# Antibody variants against a putative enzyme related to lactoylglutathione lyase

The target is a putative enzyme related to lactoylglutathione lyase, from Micrococcaceae.

Target sequence: MKIDQAHVLVNDQDAAKAFYTEVLGFEVETDFASGDFRWLALRAPGPDAGAALVLGRAEGAAVAFQNETRLAGMPAFVLTLTGGHEEFERIRARGAEVISEPQQQEYGGTDALINDTVGNIICLHQD

Starting antibody Fv, with heavy and light chains each numbered sequentially: VH: EVQLVQSGAEVKKPGESLKISCKGSGYTFTDYWIGWVRQMPGKGLEWMGYIIPLVSVSRYSEKFKVQVTISADKSISTAYLQWSSLKASDTAMYYCARVGPLIQGGGSLYVWGQGTLVTVSS VL: DIVMTQTPLSLSVTPGQPASISCRSSQSLLVPHMPTQLHWYLQKPGQSPQLLIYEVSNRFSGVPDRFSGSGSGTDFTLKISRVEAEDVGVYYCMQSLFLRGTFGQGTKVEIK

Predicted starting complex, target first:
């Protein structure tokens, strides 16, 4: 079995779409809007994409949850960069704000943290 | 210049209520959290809990959960620590502190108020 | 609750000599892909606490480079390479894992 979709809270879906497509290189799977409702689903490019991310607008209690996880240093999700350090540098060059530079971890691999500009920390993992 | 200015020292009797304040300035108040720390006379620091002013959500450490109320009024950039019925054991210095910025040290306390001394004696 | 244990509880140090303070947590603070939430504070006599080190080893702005932090898992250390008179006070470690913070007991540093 595999995870096909997962939900991620964002504080601005337009800004999220821009960051995820232009900086991270994600592709739009579904972008449907009706009234105040919007279903925005994105997927990493290529055959090893994994789950789609459904970027939902945080409201009410979800705002508290997003804020608590972010300030605790919890990544909203982890991306494995199959292109290694060169892929990380391309993401930085496209405008990603680096919270923590790539560092080797005692649990294996190399982790960096970036700001997705819409309320989340993302861990960029290599290896 | 980011500042947290706390209300003045209080002398109270057991059973009285009290609300002390922490006013933030020099930043957007609702972008950050305010935590509270107790220091009993001659003792170490104790974490009490925090408030997220943007959504008025408070979280407490277990030992303080029923003893105090943490609140905020974002229209005046002020956080509060409140007792409905003080005890002599509440005698302590109380500090407010701002939780660090998102980018680094999010769980650390890098801006502190000057402290409010609360004395409860019969 | 995660209990933070500091050793020693007091230090008397000759000016210019090194000092080392240990902080041990009752359970590991390591969570994969998260920065380790272990911080160090100094409370100088009659003052509010001030942040020295955040997330194990990062010096806060304006903190002299004679202060350094290290460690992982359950064992953490604050080192002062050369103690100065202005370094007197009580040093606290604090964990903030999942925003459920607890402080160590404090280590009092005095000049001999």
């Amino acid at each position: 079995m595999k995870i096909d979709q997962a939900h991620v809270l964002v504080n601005d879906q337009d800004a999220a779409k821009a960051f995820y497509t232009e900086v991270l290189g994600f592709e739009v799977e579904t972008d449907f809007a009706s009234g105040d409702f919007r279903w925005l689903a994105l997927r990493a490019p290529g055959p090893d994409a994994g789950a789609a991310l459904v970027l939902g607008r945080a409201e009410g209690a979800a705002v508290a949850f997003q804020n608590e996880t972010r300030l605790a240093g919890m990544p909203a999700f982890v991306l494995t960069l199959t292109g290694g350090h060169e892929e990380f540098e391309r993401i930085r060059a496209r405008g990603a704000e680096v919270i923590s530079e790539p560092q080797q971890q005692e649990y294996g691999g190399t982790d960096a943290l970036i700001n997705d500009t819409v309320g989340n920390i993302i861990c960029l993992h290599q290896d | 210049e980011v500042q947290l200015v706390q209300s003045g020292a209080e002398v109270k009797k057991p059973g009285e209520s009290l609300k002390i304040s922490c006013k933030g300035s020099g930043y957007t108040f609702t972008d950050y959290w305010i935590g509270w720390v107790r220091q009993m006379p001659g003792k170490g620091l104790e974490w009490m809990g925090y408030i997220i002013p943007l959504v008025s959500v408070s979280r407490y450490s277990e030992k303080f959960k029923v003893q105090v109320t943490i609140s905020a009024d974002k229209s005046i950039s002020t956080a509060y620590l409140q007792w409905s019925s003080l005890k002599a054991s509440d005698t302590a210095m109380y500090y407010c502190a701002r939780v660090g910025p998102l980018i680094q040290g999010g769980g650390s306390l890098y801006v502190w108020g000057q402290g409010t001394l609360v004395t409860v004696s019969s | 609750d995660i209990v933070m244990t500091q050793t020693p509880l007091s230090l008397s140090v000759t000016p210019g000599q090194p000092a080392s303070i240990s902080c041990r947590s009752s359970q590991s603070l390591l969570v994969p892909h998260m920065p380790t939430q272990l911080h160090w504070y100094l409370q100088k006599p009659g003052q509010s606490p001030q942040l020295l080190i955040y997330e194990v080893s990062n010096r806060f702005s304006g903190v002299p480079d004679r202060f350094s932090g290290s460690g992982s898992g359950t064992d953490f250390t604050l080192k002062i390479s050369r103690v100065e008179a202005e370094d007197v006070g009580v040093y606290y470690c604090m964990q903030s894992l999942f925003l459920r913070g607890t402080f160590g007991q404090g280590t009092k540093v005095e000049i001999k």

All structures and binding effects described here come from computation, and none has been measured.

Candidate 1. Heavy Y50K, in CDR-H2, is predicted to impair binding severely compared with the starting design, which remains the reference. Heavy Tyr50 forms a hydrogen bond to Glu68 on a target helix, whereas the lysine variant cannot be placed reliably on the target. A positive charge might seem a good partner for glutamate, but a flexible lysine probably cannot replace the shape and support of the tyrosine ring.

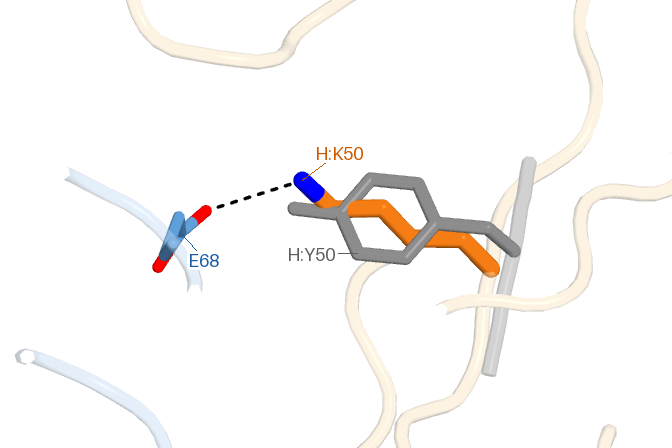
Heavy Y50K beside target Glu68, with the old side chain in gray, the new one in orange and the target in blue. Here and below, any dashes link polar atoms that lie close in one sampled model; only those that persist from model to model count as bonds in the text.

Candidate 2. Light H33T, in CDR-L1, is predicted to impair binding greatly and is set aside. Light His33 rests against target Val78, Cys123 and His125, hydrogen-bonds to Asp111 and makes a backbone hydrogen bond with Tyr107. With threonine, no dependable arrangement of the complex emerges. The short, branched side chain may be unable to fill this site on the target's strands and reach the aspartate.

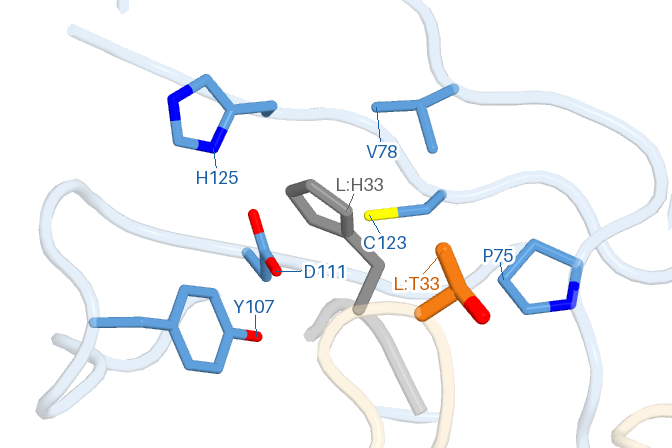
Light H33T, laid onto the reference pose, with target Pro75, Val78, Tyr107, Asp111, Cys123 and His125.

Candidate 3. Together, heavy G106A in CDR-H3 and light F98W in CDR-L3 are predicted to improve binding. The alanine packs against target Leu71, which glycine only grazes, and the tryptophan keeps phenylalanine's contact with target Met74 using a larger ring. Added nonpolar contact plausibly outweighs the loss of a backbone hydrogen bond between heavy Gly107 and target Leu71. Neither swap can be credited alone, and both enter the reference.

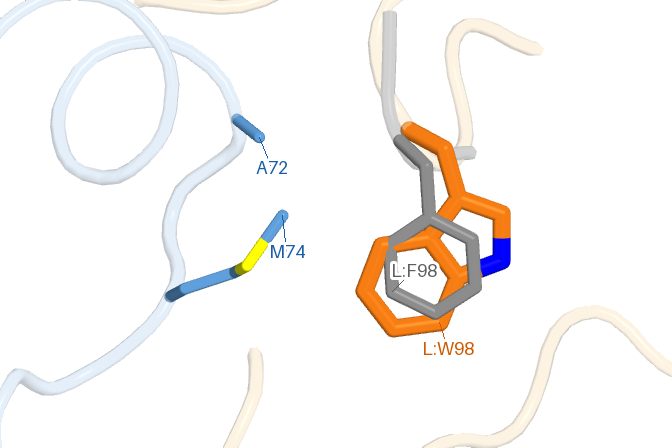
Light F98W with target Ala72 and Met74.

Candidate 4. Pairing heavy I103L in CDR-H3 with light L99I in CDR-L3 is predicted to impair binding, so the reference stands. Heavy position 103 still meets target Glu97 and Ile99. Light position 99 keeps target Leu71 and Ala72 but loses Glu68, while heavy Gly107 regains its backbone bond. Leucine and isoleucine differ only in where they branch, which suggests a poorer fit at one or both sites.

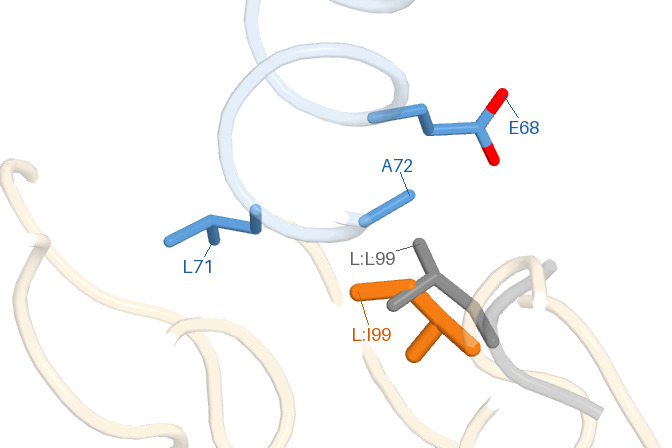
Light L99I with target Glu68, Leu71 and Ala72.

Candidate 5. Heavy Y50Q comes with light M34E in CDR-L1, and the pair is predicted to impair binding sharply. In the reference, heavy Tyr50 bonds to target Glu68, and light Met34 lies against target Gly73 and Met74. The variant's placement is too uncertain to assign contacts. Removing the ring could be costly, as could putting a charge against a largely nonpolar stretch of loop. Neither swap is kept.

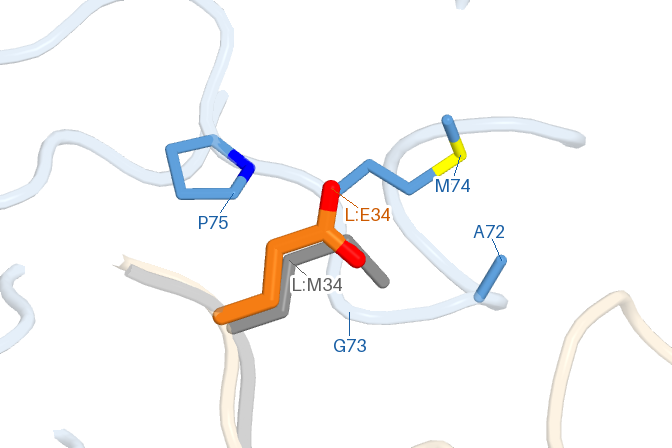
Light M34E beside target Ala72, Gly73, Met74 and Pro75.

Candidate 6. Heavy I103V and heavy A106Y, both in CDR-H3, are predicted to impair binding and are dropped. The shorter valine only skims target Glu97, Val98 and Ile99, while the tyrosine trades alanine's contact with target Leu71 for Gly73, Ile99 and Ile121. The bulky ring may suit this loop poorly despite its wider reach, although its effect cannot be separated from the valine's.

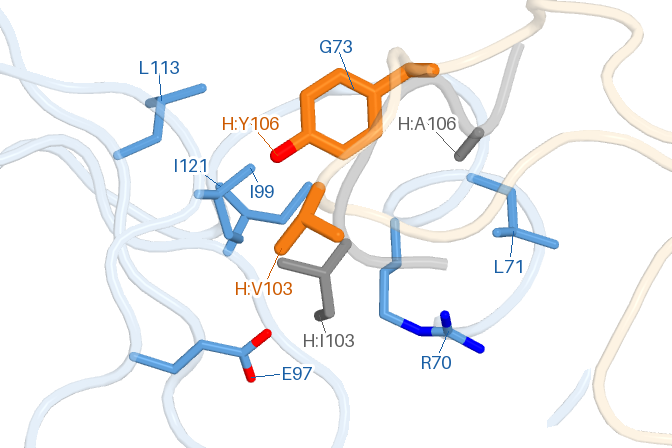
Heavy A106Y and I103V with target residues including Leu71, Gly73, Glu97, Ile99 and Ile121.

Candidate 7. On its own, light H33F is predicted to impair binding severely, and histidine stays. Phenylalanine preserves the packing with target Val78, Cys123 and His125 and the backbone bond with Tyr107. It even adds packing against Tyr107, and other contacts appear elsewhere. What disappears is the hydrogen bond to target Asp111, for which phenylalanine has no ring nitrogen. The likely lesson is that this site needs a polar partner for the aspartate as well as a ring to fill the space.

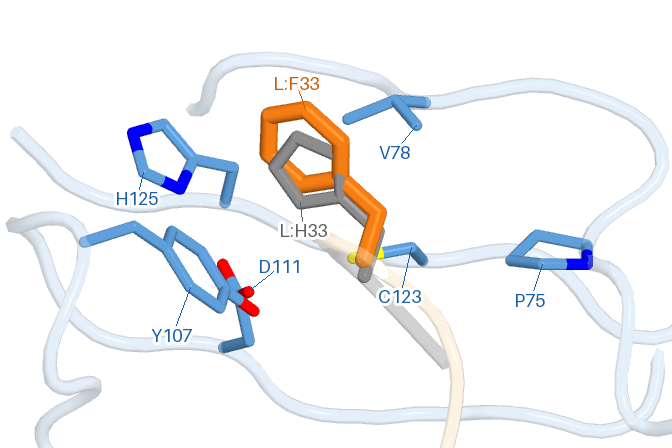
Light H33F among target Pro75, Val78, Tyr107, Asp111, Cys123 and His125.

Candidate 8. Combining heavy I103S with light P35K in CDR-L1 is predicted to improve binding, and both swaps are carried forward. Lysine retains proline's contact with target Leu113 and adds a hydrogen bond to target Gln103, as suits a long hydrocarbon chain with a charged tip. Serine gives up most of isoleucine's contact with target Glu97 and Ile99, and light Leu99 loses target Leu71. The new bond is a plausible source of the gain, but the lysine is not tested alone.

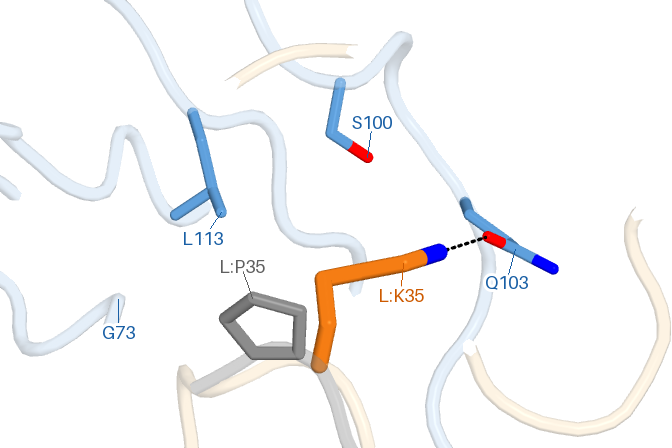
Light P35K with target Gly73, Ser100, Gln103 and Leu113.

Candidate 9. Heavy V55I in CDR-H2 and light M34Y are jointly predicted to impair binding, leaving the reference unchanged. The isoleucine holds target Ala64 but loses Val63. Contact at light position 34 shifts from target Gly73 and Met74 to Met74 and Pro75. Either larger side chain may fit less well, and a new hydrogen bond from light Lys35 to target Ser100 apparently does not compensate.

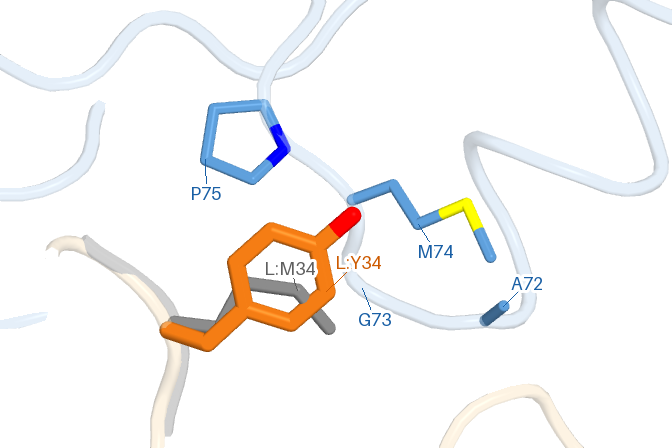
Light M34Y beside target Ala72, Gly73, Met74 and Pro75.

Candidate 10. Heavy R59E, a charge reversal in CDR-H2, is predicted to leave binding about the same. Arginine forms a salt bridge with target Glu68, whereas glutamate puts a like charge nearby. These contacts would suggest a penalty, so they do not explain the result. Salt bridges can contribute little when water competes for both partners, which may apply here. The reference keeps arginine.

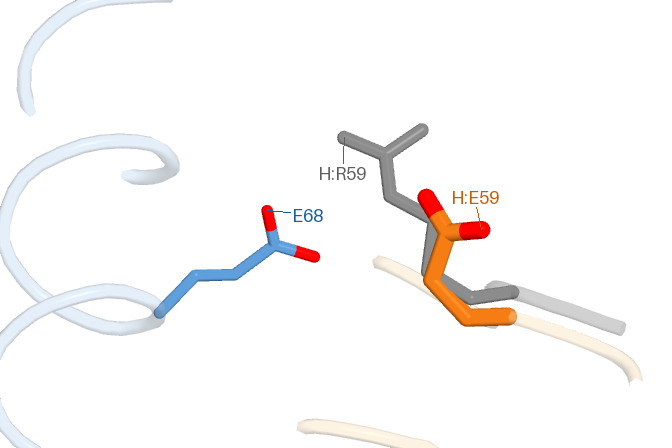
Heavy R59E next to target Glu68.

Candidate 11. Heavy W33A, in CDR-H1, is predicted to improve binding and joins the reference. Tryptophan presses against target Leu71, which alanine hardly reaches. However, heavy Ile52 and light Leu99 both gain contact with that leucine. Removing the large ring may let these neighbors settle against the target helix, so a swap's effect can lie beyond its own contacts.

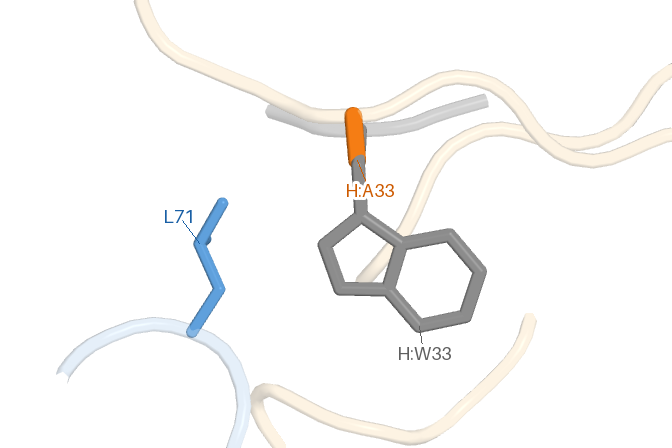
Heavy W33A next to target Leu71.

Candidate 12. Heavy L102I in CDR-H3, together with light W98P, is predicted to impair binding greatly, and neither is retained. The isoleucine keeps leucine's contacts with target Arg70, Ile99 and Ile121 and adds Asn115. The proline loses tryptophan's hold on target Met74 and finds no lasting replacement. That loss, perhaps with a change in the shape of CDR-L3, is the likelier cause, though the heavy swap may contribute.

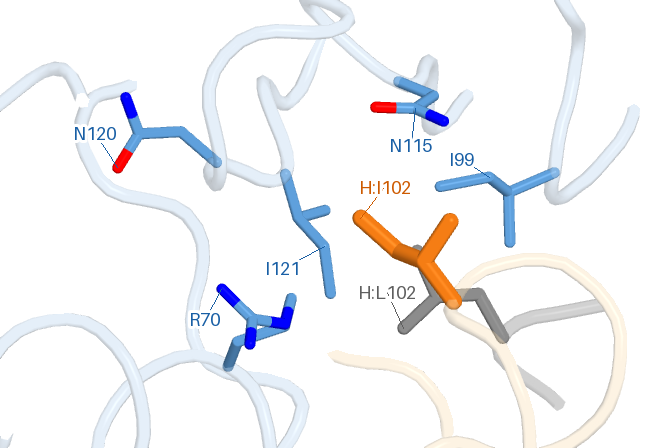
Heavy L102I with target Arg70, Ile99, Asn115, Asn120 and Ile121.

Candidate 13. With heavy G107I in CDR-H3 and light L99V, predicted binding is essentially unchanged, so the reference holds. Isoleucine lies against target Leu71 and Ala72, where glycine only brushes Leu71, and valine keeps light position 99 on those same residues. Packing along the helix increases elsewhere, but heavy Leu102 loses target Ile99, and heavy Tyr50 exchanges its bond to target Glu68 for contact with Leu71. Gains and losses may cancel. This also hints that the value of heavy Tyr50 goes beyond its hydrogen bond.

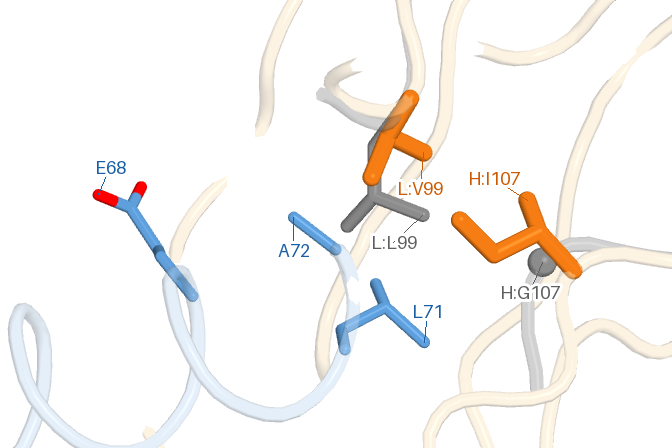
Light L99V and heavy G107I with target Glu68, Leu71 and Ala72.

Candidate 14. Heavy S103P is predicted to improve binding, and this variant becomes the reference. Proline sits against target Ile99, which serine scarcely meets. Heavy Val57 and Ala106 gain contact with target Ala64 and Ala72, respectively, and light Lys35 bonds to target Ser100, although light Met34 loses target Gly73. Proline offers a nonpolar ring and restricts the backbone, so it may both cover Ile99 and steady CDR-H3.

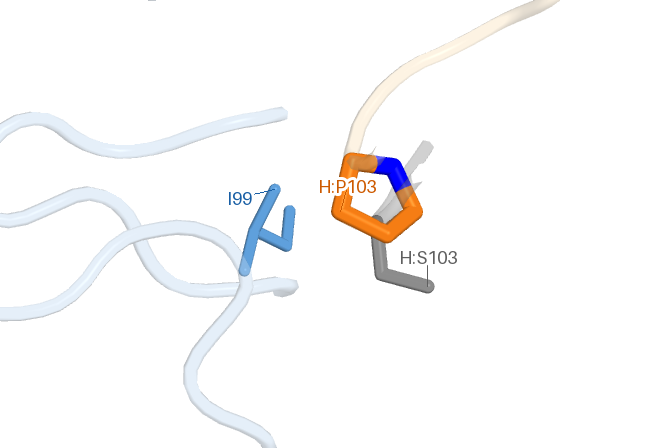
Heavy S103P next to target Ile99.

Candidate 15. The combination of heavy Y50H and light H33V is predicted to impair binding severely and is discarded. The new heavy histidine makes only faint contact with target Glu68, without tyrosine's hydrogen bond. The light valine meets target Pro75, Val78 and Cys123 and keeps the backbone bond with Tyr107, but loses His125 and Asp111. Both positions are sensitive to single swaps, so either could account for the decline.

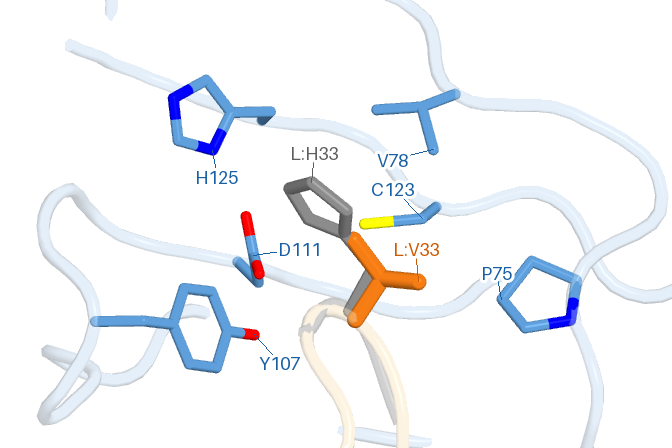
Light H33V among target Pro75, Val78, Tyr107, Asp111, Cys123 and His125.

Candidate 16. In CDR-L1, light L30F is predicted to impair binding, so leucine remains. Both side chains lie against target Tyr107. With phenylalanine, however, light Pro32 loses that tyrosine, light Gln37 loses its hydrogen bond to the backbone of target Ala72, and heavy Ile52 leaves target Leu71. Other contacts form, including heavy Leu102 with target Ile121. The larger ring may shift the loop unfavorably, but these mixed changes give no clear explanation.

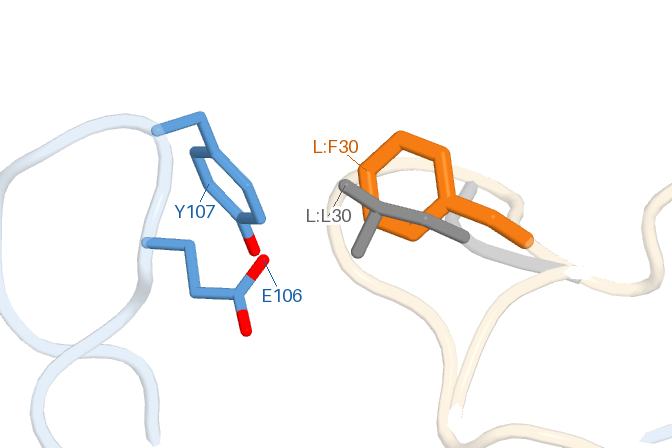
Light L30F with target Glu106 and Tyr107.

Candidate 17. Heavy Y50W is predicted to impair binding and is not adopted. Tryptophan rests against target Glu68 without forming tyrosine's hydrogen bond. Light Gln37 also loses its bond to target Ala72, while heavy Leu102 and light Met34 gain some packing. Aromatic bulk alone appears insufficient, and tyrosine's particular combination of size and hydroxyl group probably fits better.

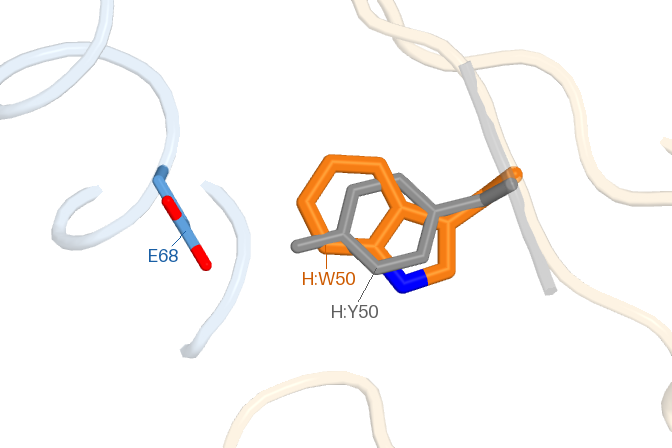
Heavy Y50W next to target Glu68.

The best design overall is candidate 14, which is predicted to bind far better than the start and has a confidently modelled interface. It carries heavy W33A, I103P and G106A, with light P35K and F98W.

Final sequence: VH: EVQLVQSGAEVKKPGESLKISCKGSGYTFTDYAIGWVRQMPGKGLEWMGYIIPLVSVSRYSEKFKVQVTISADKSISTAYLQWSSLKASDTAMYYCARVGPLPQGAGSLYVWGQGTLVTVSS VL: DIVMTQTPLSLSVTPGQPASISCRSSQSLLVPHMKTQLHWYLQKPGQSPQLLIYEVSNRFSGVPDRFSGSGSGTDFTLKISRVEAEDVGVYYCMQSLWLRGTFGQGTKVEIK

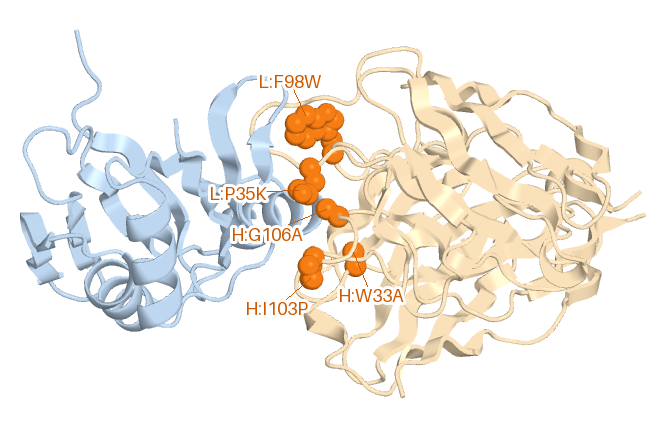
The whole final complex, with the target in pale blue, the antibody in pale orange and side chains that differ from the start as orange spheres.

Against this target, the predictions most clearly favor histidine at light position 33, where a polar ring packs against the target's strands and bonds to Asp111, and tyrosine at heavy position 50, facing target Glu68. Every candidate that replaces either is predicted to impair binding. Single swaps also support a small side chain at heavy position 33, near target Leu71, and proline over serine at heavy position 103, against target Ile99.

Paired swaps give less direct support to alanine at heavy position 106, tryptophan at light position 98 against target Met74, and lysine at light position 35, reaching target Ser100 and Gln103. The charge at heavy position 59 seems to matter little.

The predictions disfavor a nonpolar replacement for light His33 and extra bulk at light position 30 or heavy position 50. With less certainty, they also argue against glutamate or tyrosine at light position 34, proline at light position 98 and tyrosine at heavy position 106. Overall, they favor well-placed polar groups surrounded by nonpolar side chains that leave their neighbors room to pack.